# Substitutions in an antibody Fv against a stress-response A/B barrel protein

The target is a stress-response A/B barrel domain-containing protein from the Bacteroidota/Chlorobiota group.

Target sequence: MLKHIVMFKLKEDYQGKDKSSLAKEIKEALEKLPSLIPQIKHYEVGINQLDDPRAYDIVLVSAFENKDELEIYRNHSAHKKTLEFILERALDAKVVDYFI

Starting Fv, with VH and VL each numbered sequentially: VH: DVQLQESGPSLVKPSQTLSLTCSVTGDSVSPFEQSWIRKFPGNRLEYMGYVDYTGEIYYNPSLKSRISITRDTSKNQYYLDLNSVTTEDTATYYCANYMIRYWGQGTLVTVSA VL: DIVLTQSPATLSVTPGNSVSLSCRASQSVDDALHWYQQKSHESPRLLIKFADERHSGIPSRFSGSGSGTDFTLSINSVETEDFGMYFCQQDATPPHTFGGGTKLEIK

Modelled complex:
Amino acid sequence: MLKHIVMFKLKEDYQGKDKSSLAKEIKEALEKLPSLIPQIKHYEVGINQLDDPRAYDIVLVSAFENKDELEIYRNHSAHKKTLEFILERALDAKVVDYFI
Amino acid sequence: DVQLQESGPSLVKPSQTLSLTCSVTGDSVSPFEQSWIRKFPGNRLEYMGYVDYTGEIYYNPSLKSRISITRDTSKNQYYLDLNSVTTEDTATYYCANYMIRYWGQGTLVTVSA
Amino acid sequence: DIVLTQSPATLSVTPGNSVSLSCRASQSVDDALHWYQQKSHESPRLLIKFADERHSGIPSRFSGSGSGTDFTLSINSVETEDFGMYFCQQDATPPHTFGGGTKLEIK
Repeated sequence: MLKHIVMFKLKEDYQGKDKSSLAKEIKEALEKLPSLIPQIKHYEVGINQLDDPRAYDIVLVSAFENKDELEIYRNHSAHKKTLEFILERALDAKVVDYFI
Repeated sequence: DVQLQESGPSLVKPSQTLSLTCSVTGDSVSPFEQSWIRKFPGNRLEYMGYVDYTGEIYYNPSLKSRISITRDTSKNQYYLDLNSVTTEDTATYYCANYMIRYWGQGTLVTVSA
Repeated sequence: DIVLTQSPATLSVTPGNSVSLSCRASQSVDDALHWYQQKSHESPRLLIKFADERHSGIPSRFSGSGSGTDFTLSINSVETEDFGMYFCQQDATPPHTFGGGTKLEIK
């Protein structure tokens, strides 16, 4: 199993929506992907709930069978549309990939 | 929105390395996914390669032995090296984002003795 | 590599008339097909993304349709500023590829 973990730091506002609204929209968009992309074996989206200046705003915790299955996910058009939506609203992203 | 600007030499001699820089500015510059595209005389476009927001790099197989794409995220700069150029590499080189929503102005590079 | 074939190579039209431009893919690209306009001495600009989604700021006279292998860009009531080159592009399968273009010119 390959774990794919991504944290995003979000803009304070975007098109009149505050950070809390942006996080909720991104979570909803991400949560549609498991029904569209069969390669996803685990998919959890968390919104930061503790006030800490070091904290990012939203995390994806996902799992795939292997690197080839992750690449299928990355190239899927539903994922690309969702990623474009996220990146318009993001200030930073960090990623950790590891095998279990 | 973002702005992209190509920079580098406009003239390169055959057998040398073509080196270009893409500088990215604006309000959505990190995380960022960057692509290099070139337009030959006669309006043919070629997708040269890209780097995704995680830093993973993809090269067009037709260029794989000659191309190198690197980045410096602290400067929001992306670099193209194309080794062993010939006159057939004469083209306008464009920096773009991966989804190709934003294009740089392009820079003409002529390969000539 | 996925080959995108655009037709016609040149399309002459009187302003006010409507036109359709074709892009055919050598294998399915699902909806990962995008349309660009390039006028003389300008960089390309995105018109339509994902086959049928008009990009922000693009006039409503531009529309896209199709999926799989056959795609169409439609321009309803062509205006004088619409003349130039039109390219399709796929990003379903690396390497990403462009069509050869259609030149839209005044009749």

All structures and binding effects here are inferred by computation, not measured.

1. Is VH D27W+Y50H with VL A92E predicted to strengthen, weaken or preserve binding? It weakens it greatly, so the starting design remains the baseline. VH Trp27 grazes target Leu87 and Ala90, where the aspartate grazed Lys11. VH His50 has no stable contact, and VL Glu92 only faint ones. The binder shifts, losing some packing by VH Pro31 and Glu33, but no single substitution can be blamed.

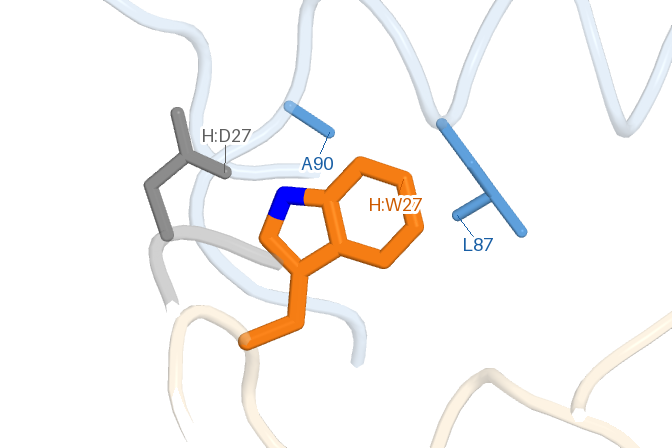
VH D27W near target Leu87 and Ala90, with the old binder overlaid on the new pose (old side chain gray, new orange, target blue). Only one of the repeated predictions is pictured each time, with dashes for its possible hydrogen bonds; the text goes by what most predictions agree on, which may be fewer bonds.

2. Does the VH E56Y+Y98R variant lose or gain predicted affinity? It gains, and becomes the baseline. VH Tyr56 gives up a salt bridge to target Arg74 but packs against it, and replaces a like-charge approach to Glu71 with a hydrogen bond. VH Arg98 hydrogen-bonds to the backbone of target Arg74, whereas the tyrosine engaged Lys80. Either change could contribute.

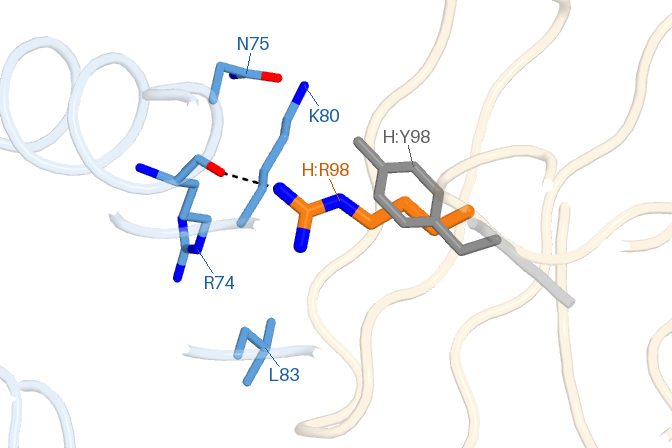
VH Y98R with target Arg74, Asn75, Lys80 and Leu83.

3. Is binding expected to improve with VH Y53E and VL D91E? No, it is far worse. VH Tyr53 lies against target Val6, Phe8, Leu83, Leu87 and Ala93, of which glutamate keeps only Leu83. VL Glu91 retains the contacts with target Lys80, so the likelier cause is trading a ring for a charge in a hydrophobic patch.

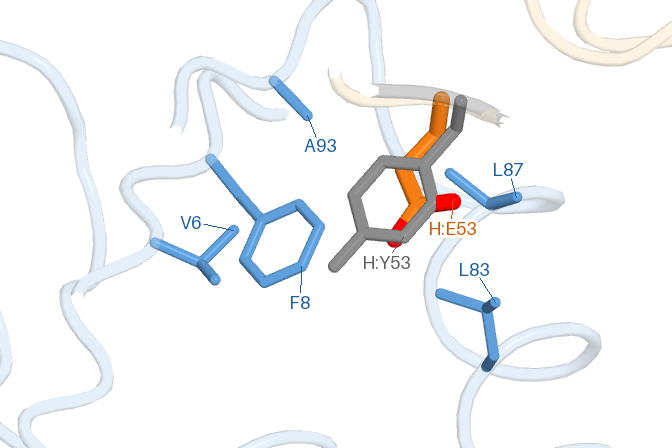
VH Y53E with target Val6, Phe8, Leu83, Leu87 and Ala93.

4. Does VH Y56E with VL A92M strengthen, weaken or preserve binding? It roughly preserves it, by this prediction, and the baseline stands. VH Glu56 forms salt bridges with target Lys67 and Arg74, perhaps offsetting renewed repulsion from Glu71. VL Met92, like alanine, only brushes target Asn75. This hints that VH Arg98 matters more in step 2.

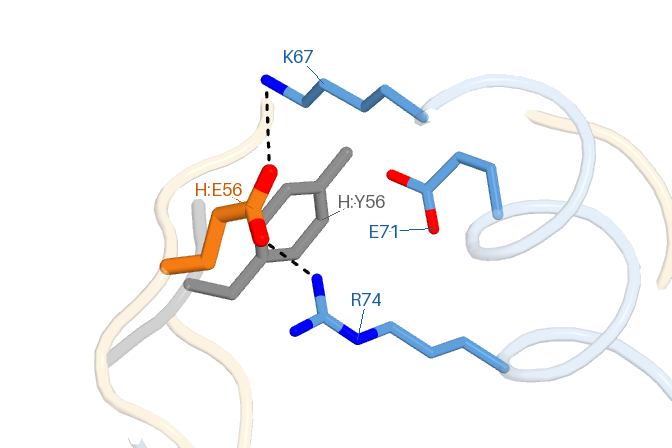
VH Y56E with target Lys67, Glu71 and Arg74.

5. Does VL F50S lose or gain computed affinity against the baseline? It loses a great deal. The ring rests on target Ser77 and Lys81, while serine hardly reaches Lys81. VH Tyr56 and Arg98 also lose contacts with target Arg74, suggesting that the ring steadies the wider interface.

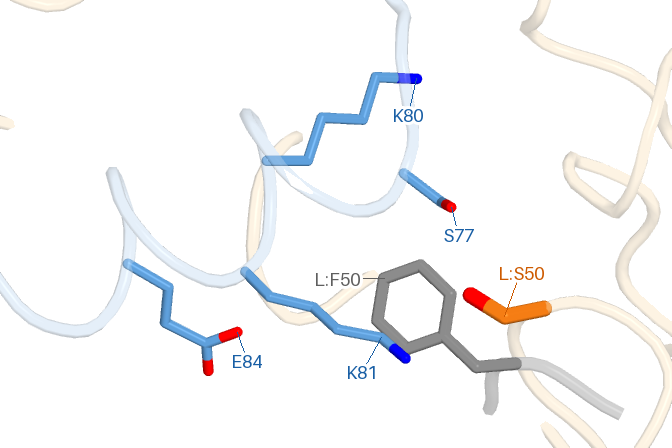
VL F50S with target Ser77, Lys80, Lys81 and Glu84.

6. Is modelled binding better with VH E33F and VL A92F? No, worse. VH Phe33 adds target Leu83 to the existing Leu87 contact, and VL Phe92 skims target Asn75 and Lys80. However, VH Pro31 loses some packing and VH Arg98 its backbone hydrogen bond, so the added bulk may unseat other contacts.

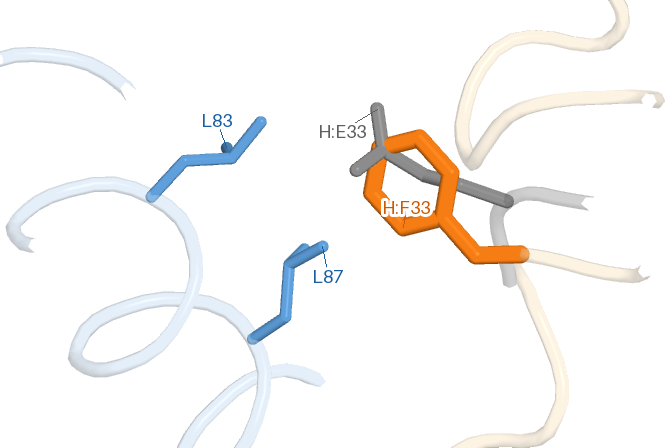
VH E33F with target Leu83 and Leu87.

7. Should VH Y50F strengthen, weaken or preserve binding? The prediction is weaker binding. The tyrosine only grazes target Glu71 and Asn75, and phenylalanine has no lasting contact. Yet VH Tyr56 and Arg98 lose their hold on the target's Glu71 and Arg74 region, so the hydroxyl may help organize this polar area.

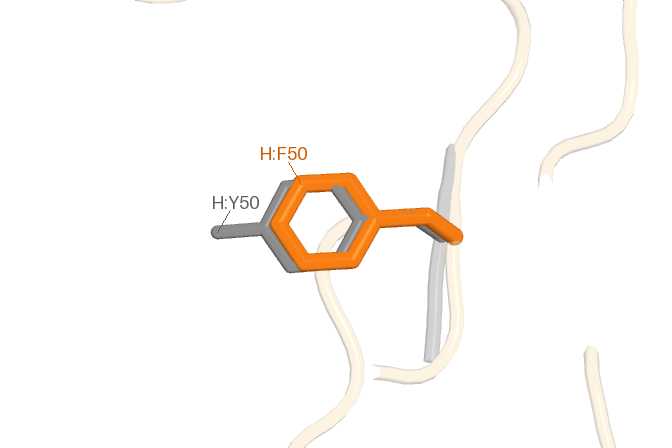
VH Y50F, with the old binder overlaid on the new pose and no target residue near enough to draw.

8. Does VH I57L+M99L+R101K lose or gain predicted affinity? Neither, so it is not kept. VH residue 57 has no stable contact either way. VH Leu99 keeps target Lys80 and Glu84 but loses Leu83, and VH Lys101 retains the salt bridge to target Glu84 without arginine's packing. The lost contacts appear dispensable.

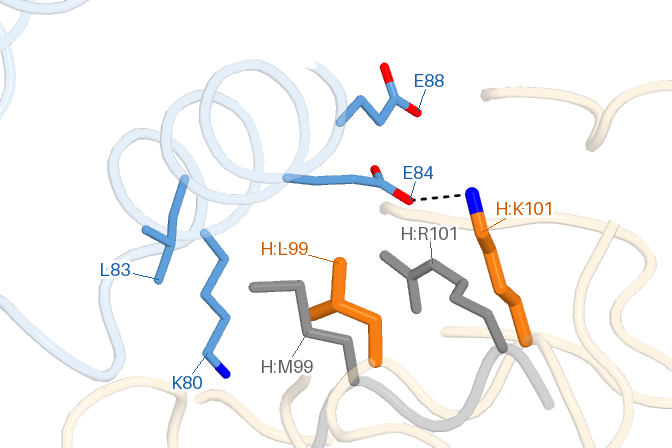
VH M99L+R101K with target Lys80, Leu83, Glu84 and Glu88.

9. Is the Fv expected to bind better with VH T54L+R101K and VL H96Y? Yes, and all three enter the baseline. VH Leu54 extends threonine's contact with target Val95 to Val6, Ala93 and Lys94, suiting this largely nonpolar strand surface. VL Tyr96 hydrogen-bonds to target Asn75 and Lys80, which histidine scarcely reaches. VH Lys101 merely keeps its salt bridge, so the gain probably comes from one or both of the others.

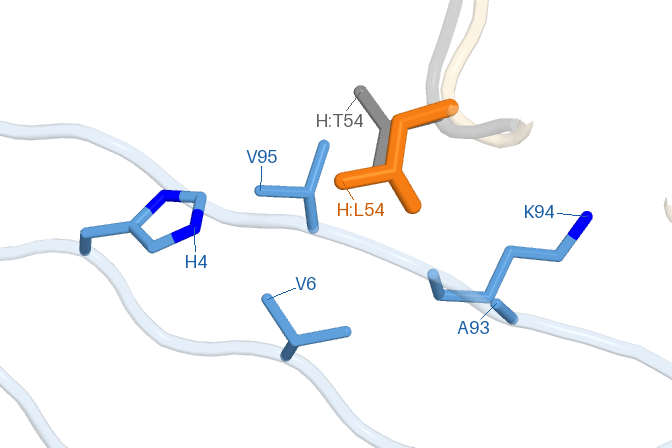
VH T54L with target His4, Val6, Ala93, Lys94 and Val95.

10. Does VH E33D+Q34R+M99F strengthen, weaken or preserve modelled binding? It weakens it. VH Phe99 adds packing against target Leu83 and Glu84, but the shorter VH Asp33 almost lets go of target Leu87, and VH Ser28 and Pro31 lose contacts. VH Arg34 has no stable target contact, though it could act indirectly.

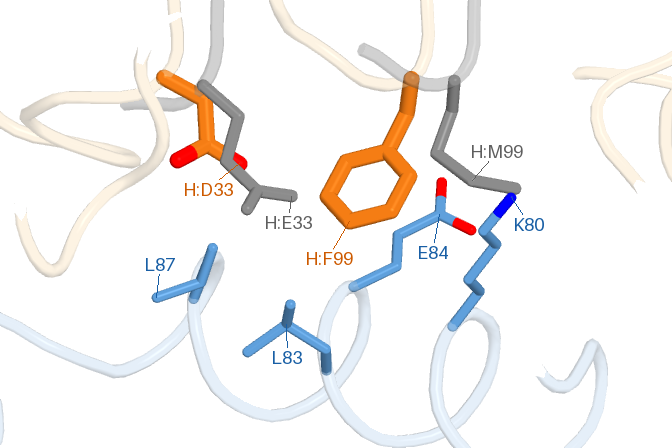
VH E33D+M99F with target Lys80, Leu83, Glu84 and Leu87.

11. Does computed affinity fall or rise with VL P94S? Neither, and the baseline keeps proline. Its packing against target Asn75 gives way to serine's glancing contacts with Glu71 and Asn75, apparently at little cost.

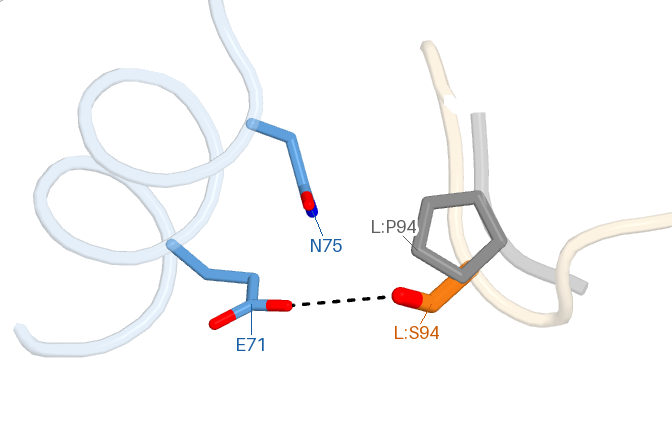
VL P94S with target Glu71 and Asn75.

12. Is predicted binding better with VL A32S? Yes, and this becomes the baseline. Alanine has no stable target contact, while serine just reaches target Ser77. A hydroxyl may suit these polar surroundings, but so faint a contact does not explain the gain.

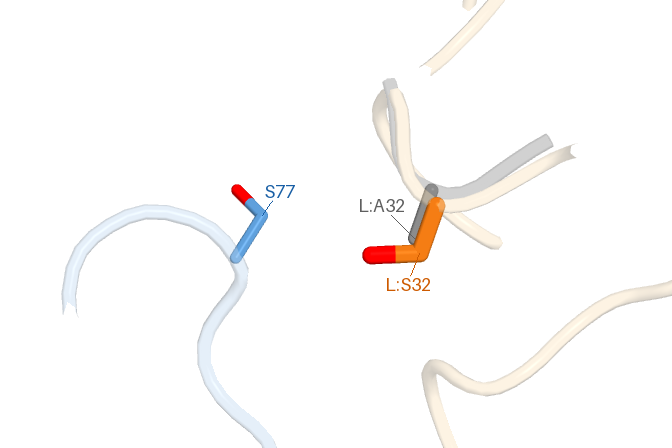
VL A32S with target Ser77.

13. Does VH S30V+M99Y with VL D91Y strengthen, weaken or preserve binding? It weakens it sharply, by this prediction. Both VH positions keep their contacts. VL Tyr91 retains packing and a backbone hydrogen bond with target Lys80 but cannot form aspartate's salt bridge. The bridge from VH Lys101 to target Glu84 also disappears, making lost charge pairing a plausible cause.

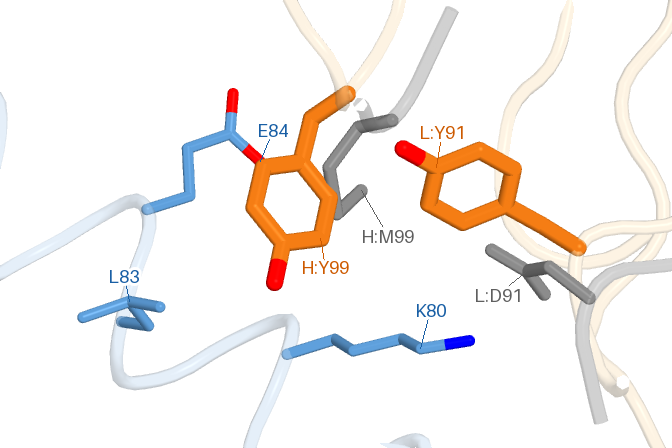
VL D91Y and VH M99Y with target Lys80, Leu83 and Glu84.

14. Does VH S28T+L54I lose or gain modelled affinity? It loses. VH Thr28 turns a faint contact with target Lys11 into a hydrogen bond, but VH Ile54 drops target Val6 and Lys94, keeping Ala93 and Val95. Branching nearer the backbone may fit these strands less well.

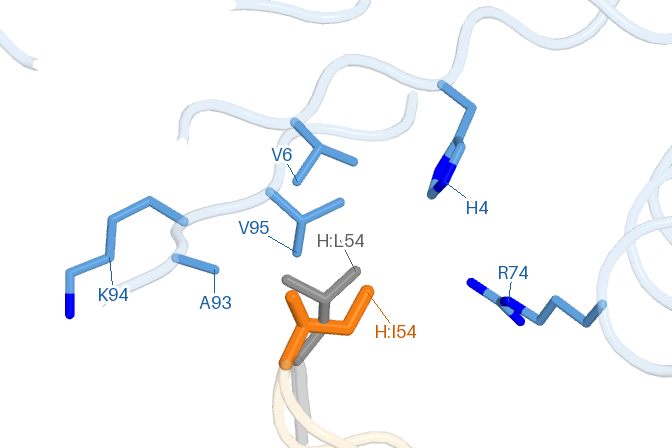
VH L54I with target Val6, Ala93, Lys94 and Val95.

15. Is binding expected to improve with VH Y50M+L54Y? No, it is far worse. VH Tyr54 hydrogen-bonds to target Arg74 but keeps only Val95 from leucine's strand contacts. VH Met50 loses a slight touch on target Glu71, and VH Asp52 and Tyr56 lose contacts with target Arg74. Both substitutions may contribute.

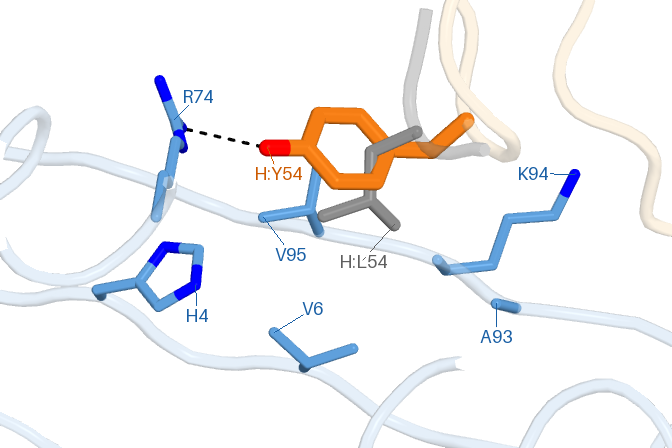
VH L54Y with target Val6, Arg74, Ala93, Lys94 and Val95.

16. Does VH L54Y+K101R with VL A92D lose or gain predicted affinity? It loses heavily. VH Arg101 keeps the bridge to target Glu84, and VL Asp92 only brushes target Asn75 and Lys80. VH Tyr54 again trades strand packing for a hydrogen bond to target Arg74, making it the leading suspect, although it is not tested alone.

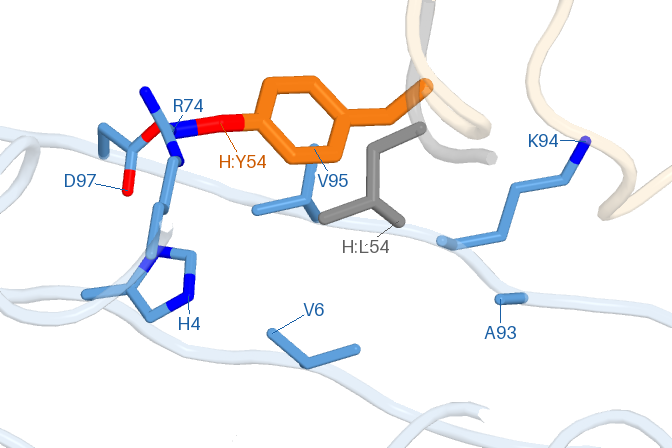
VH L54Y with target Val6, Arg74, Ala93, Lys94, Val95 and Asp97.

17. Is computed binding better with VH M99F? No, about the same, so methionine stays. Both side chains rest on target Lys80. New contacts from VL Ser32 and Phe50 to that lysine may balance a lost bridge from VL Lys49 to target Glu84. This points to the other substitutions as the trouble in step 10.

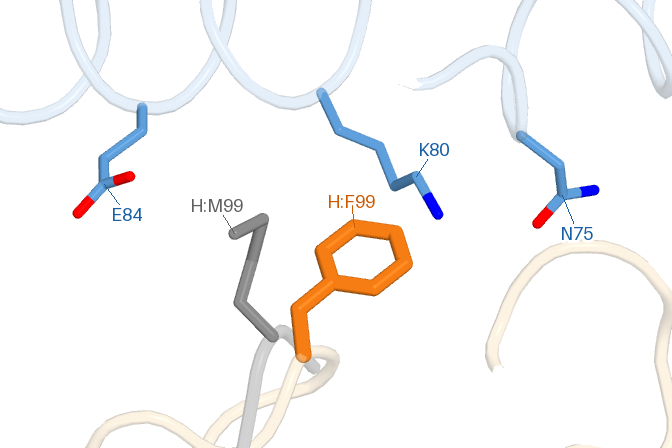
VH M99F with target Asn75, Lys80 and Glu84.

The best design comes from step 12. It carries VH T54L+E56Y+Y98R+R101K and VL A32S+H96Y, and is predicted to bind far better than the start, with a confidently modelled interface.

Final sequence: VH: DVQLQESGPSLVKPSQTLSLTCSVTGDSVSPFEQSWIRKFPGNRLEYMGYVDYLGYIYYNPSLKSRISITRDTSKNQYYLDLNSVTTEDTATYYCANRMIKYWGQGTLVTVSA VL: DIVLTQSPATLSVTPGNSVSLSCRASQSVDDSLHWYQQKSHESPRLLIKFADERHSGIPSRFSGSGSGTDFTLSINSVETEDFGMYFCQQDATPPYTFGGGTKLEIK

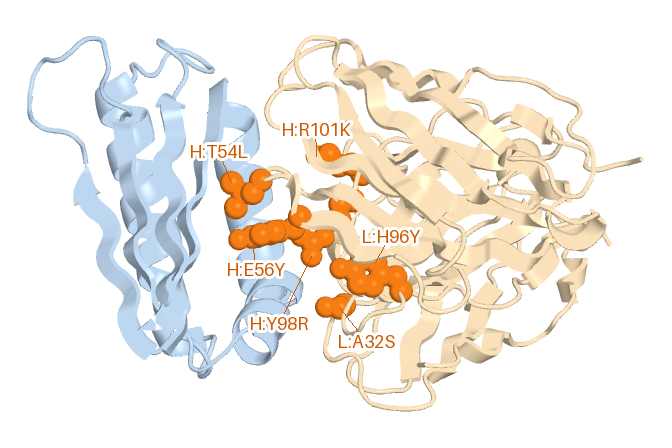
The final complex, with the target pale blue, the binder pale orange and the substituted side chains as orange spheres.

The predictions favor hydrophobic side chains over the target's strands and neighboring Leu83 and Leu87: proline at VH 31, an aromatic ring at VH 53 and leucine at VH 54. Along the target's polar helical surface, they favor complementary charges and hydrogen bonds. VL Asp91 pairs with target Lys80, VL Asp31 and Glu53 with target Lys81, and a basic VH 101 with target Glu84. VH Asp52, Tyr56 and Arg98 engage target Arg74, VL Tyr96 links target Asn75 and Lys80, and VL Phe50 covers target Ser77 and Lys81. Hydroxyls on VH Tyr50 and VL Ser32 are favored despite little direct contact.

The predictions argue against shrinking VL Phe50 to serine or removing the VH Tyr50 hydroxyl. Less certainly, since these changes come in combinations, they disfavor an acid at VH 53, tyrosine or isoleucine at VH 54, and loss of the charge at VL 91.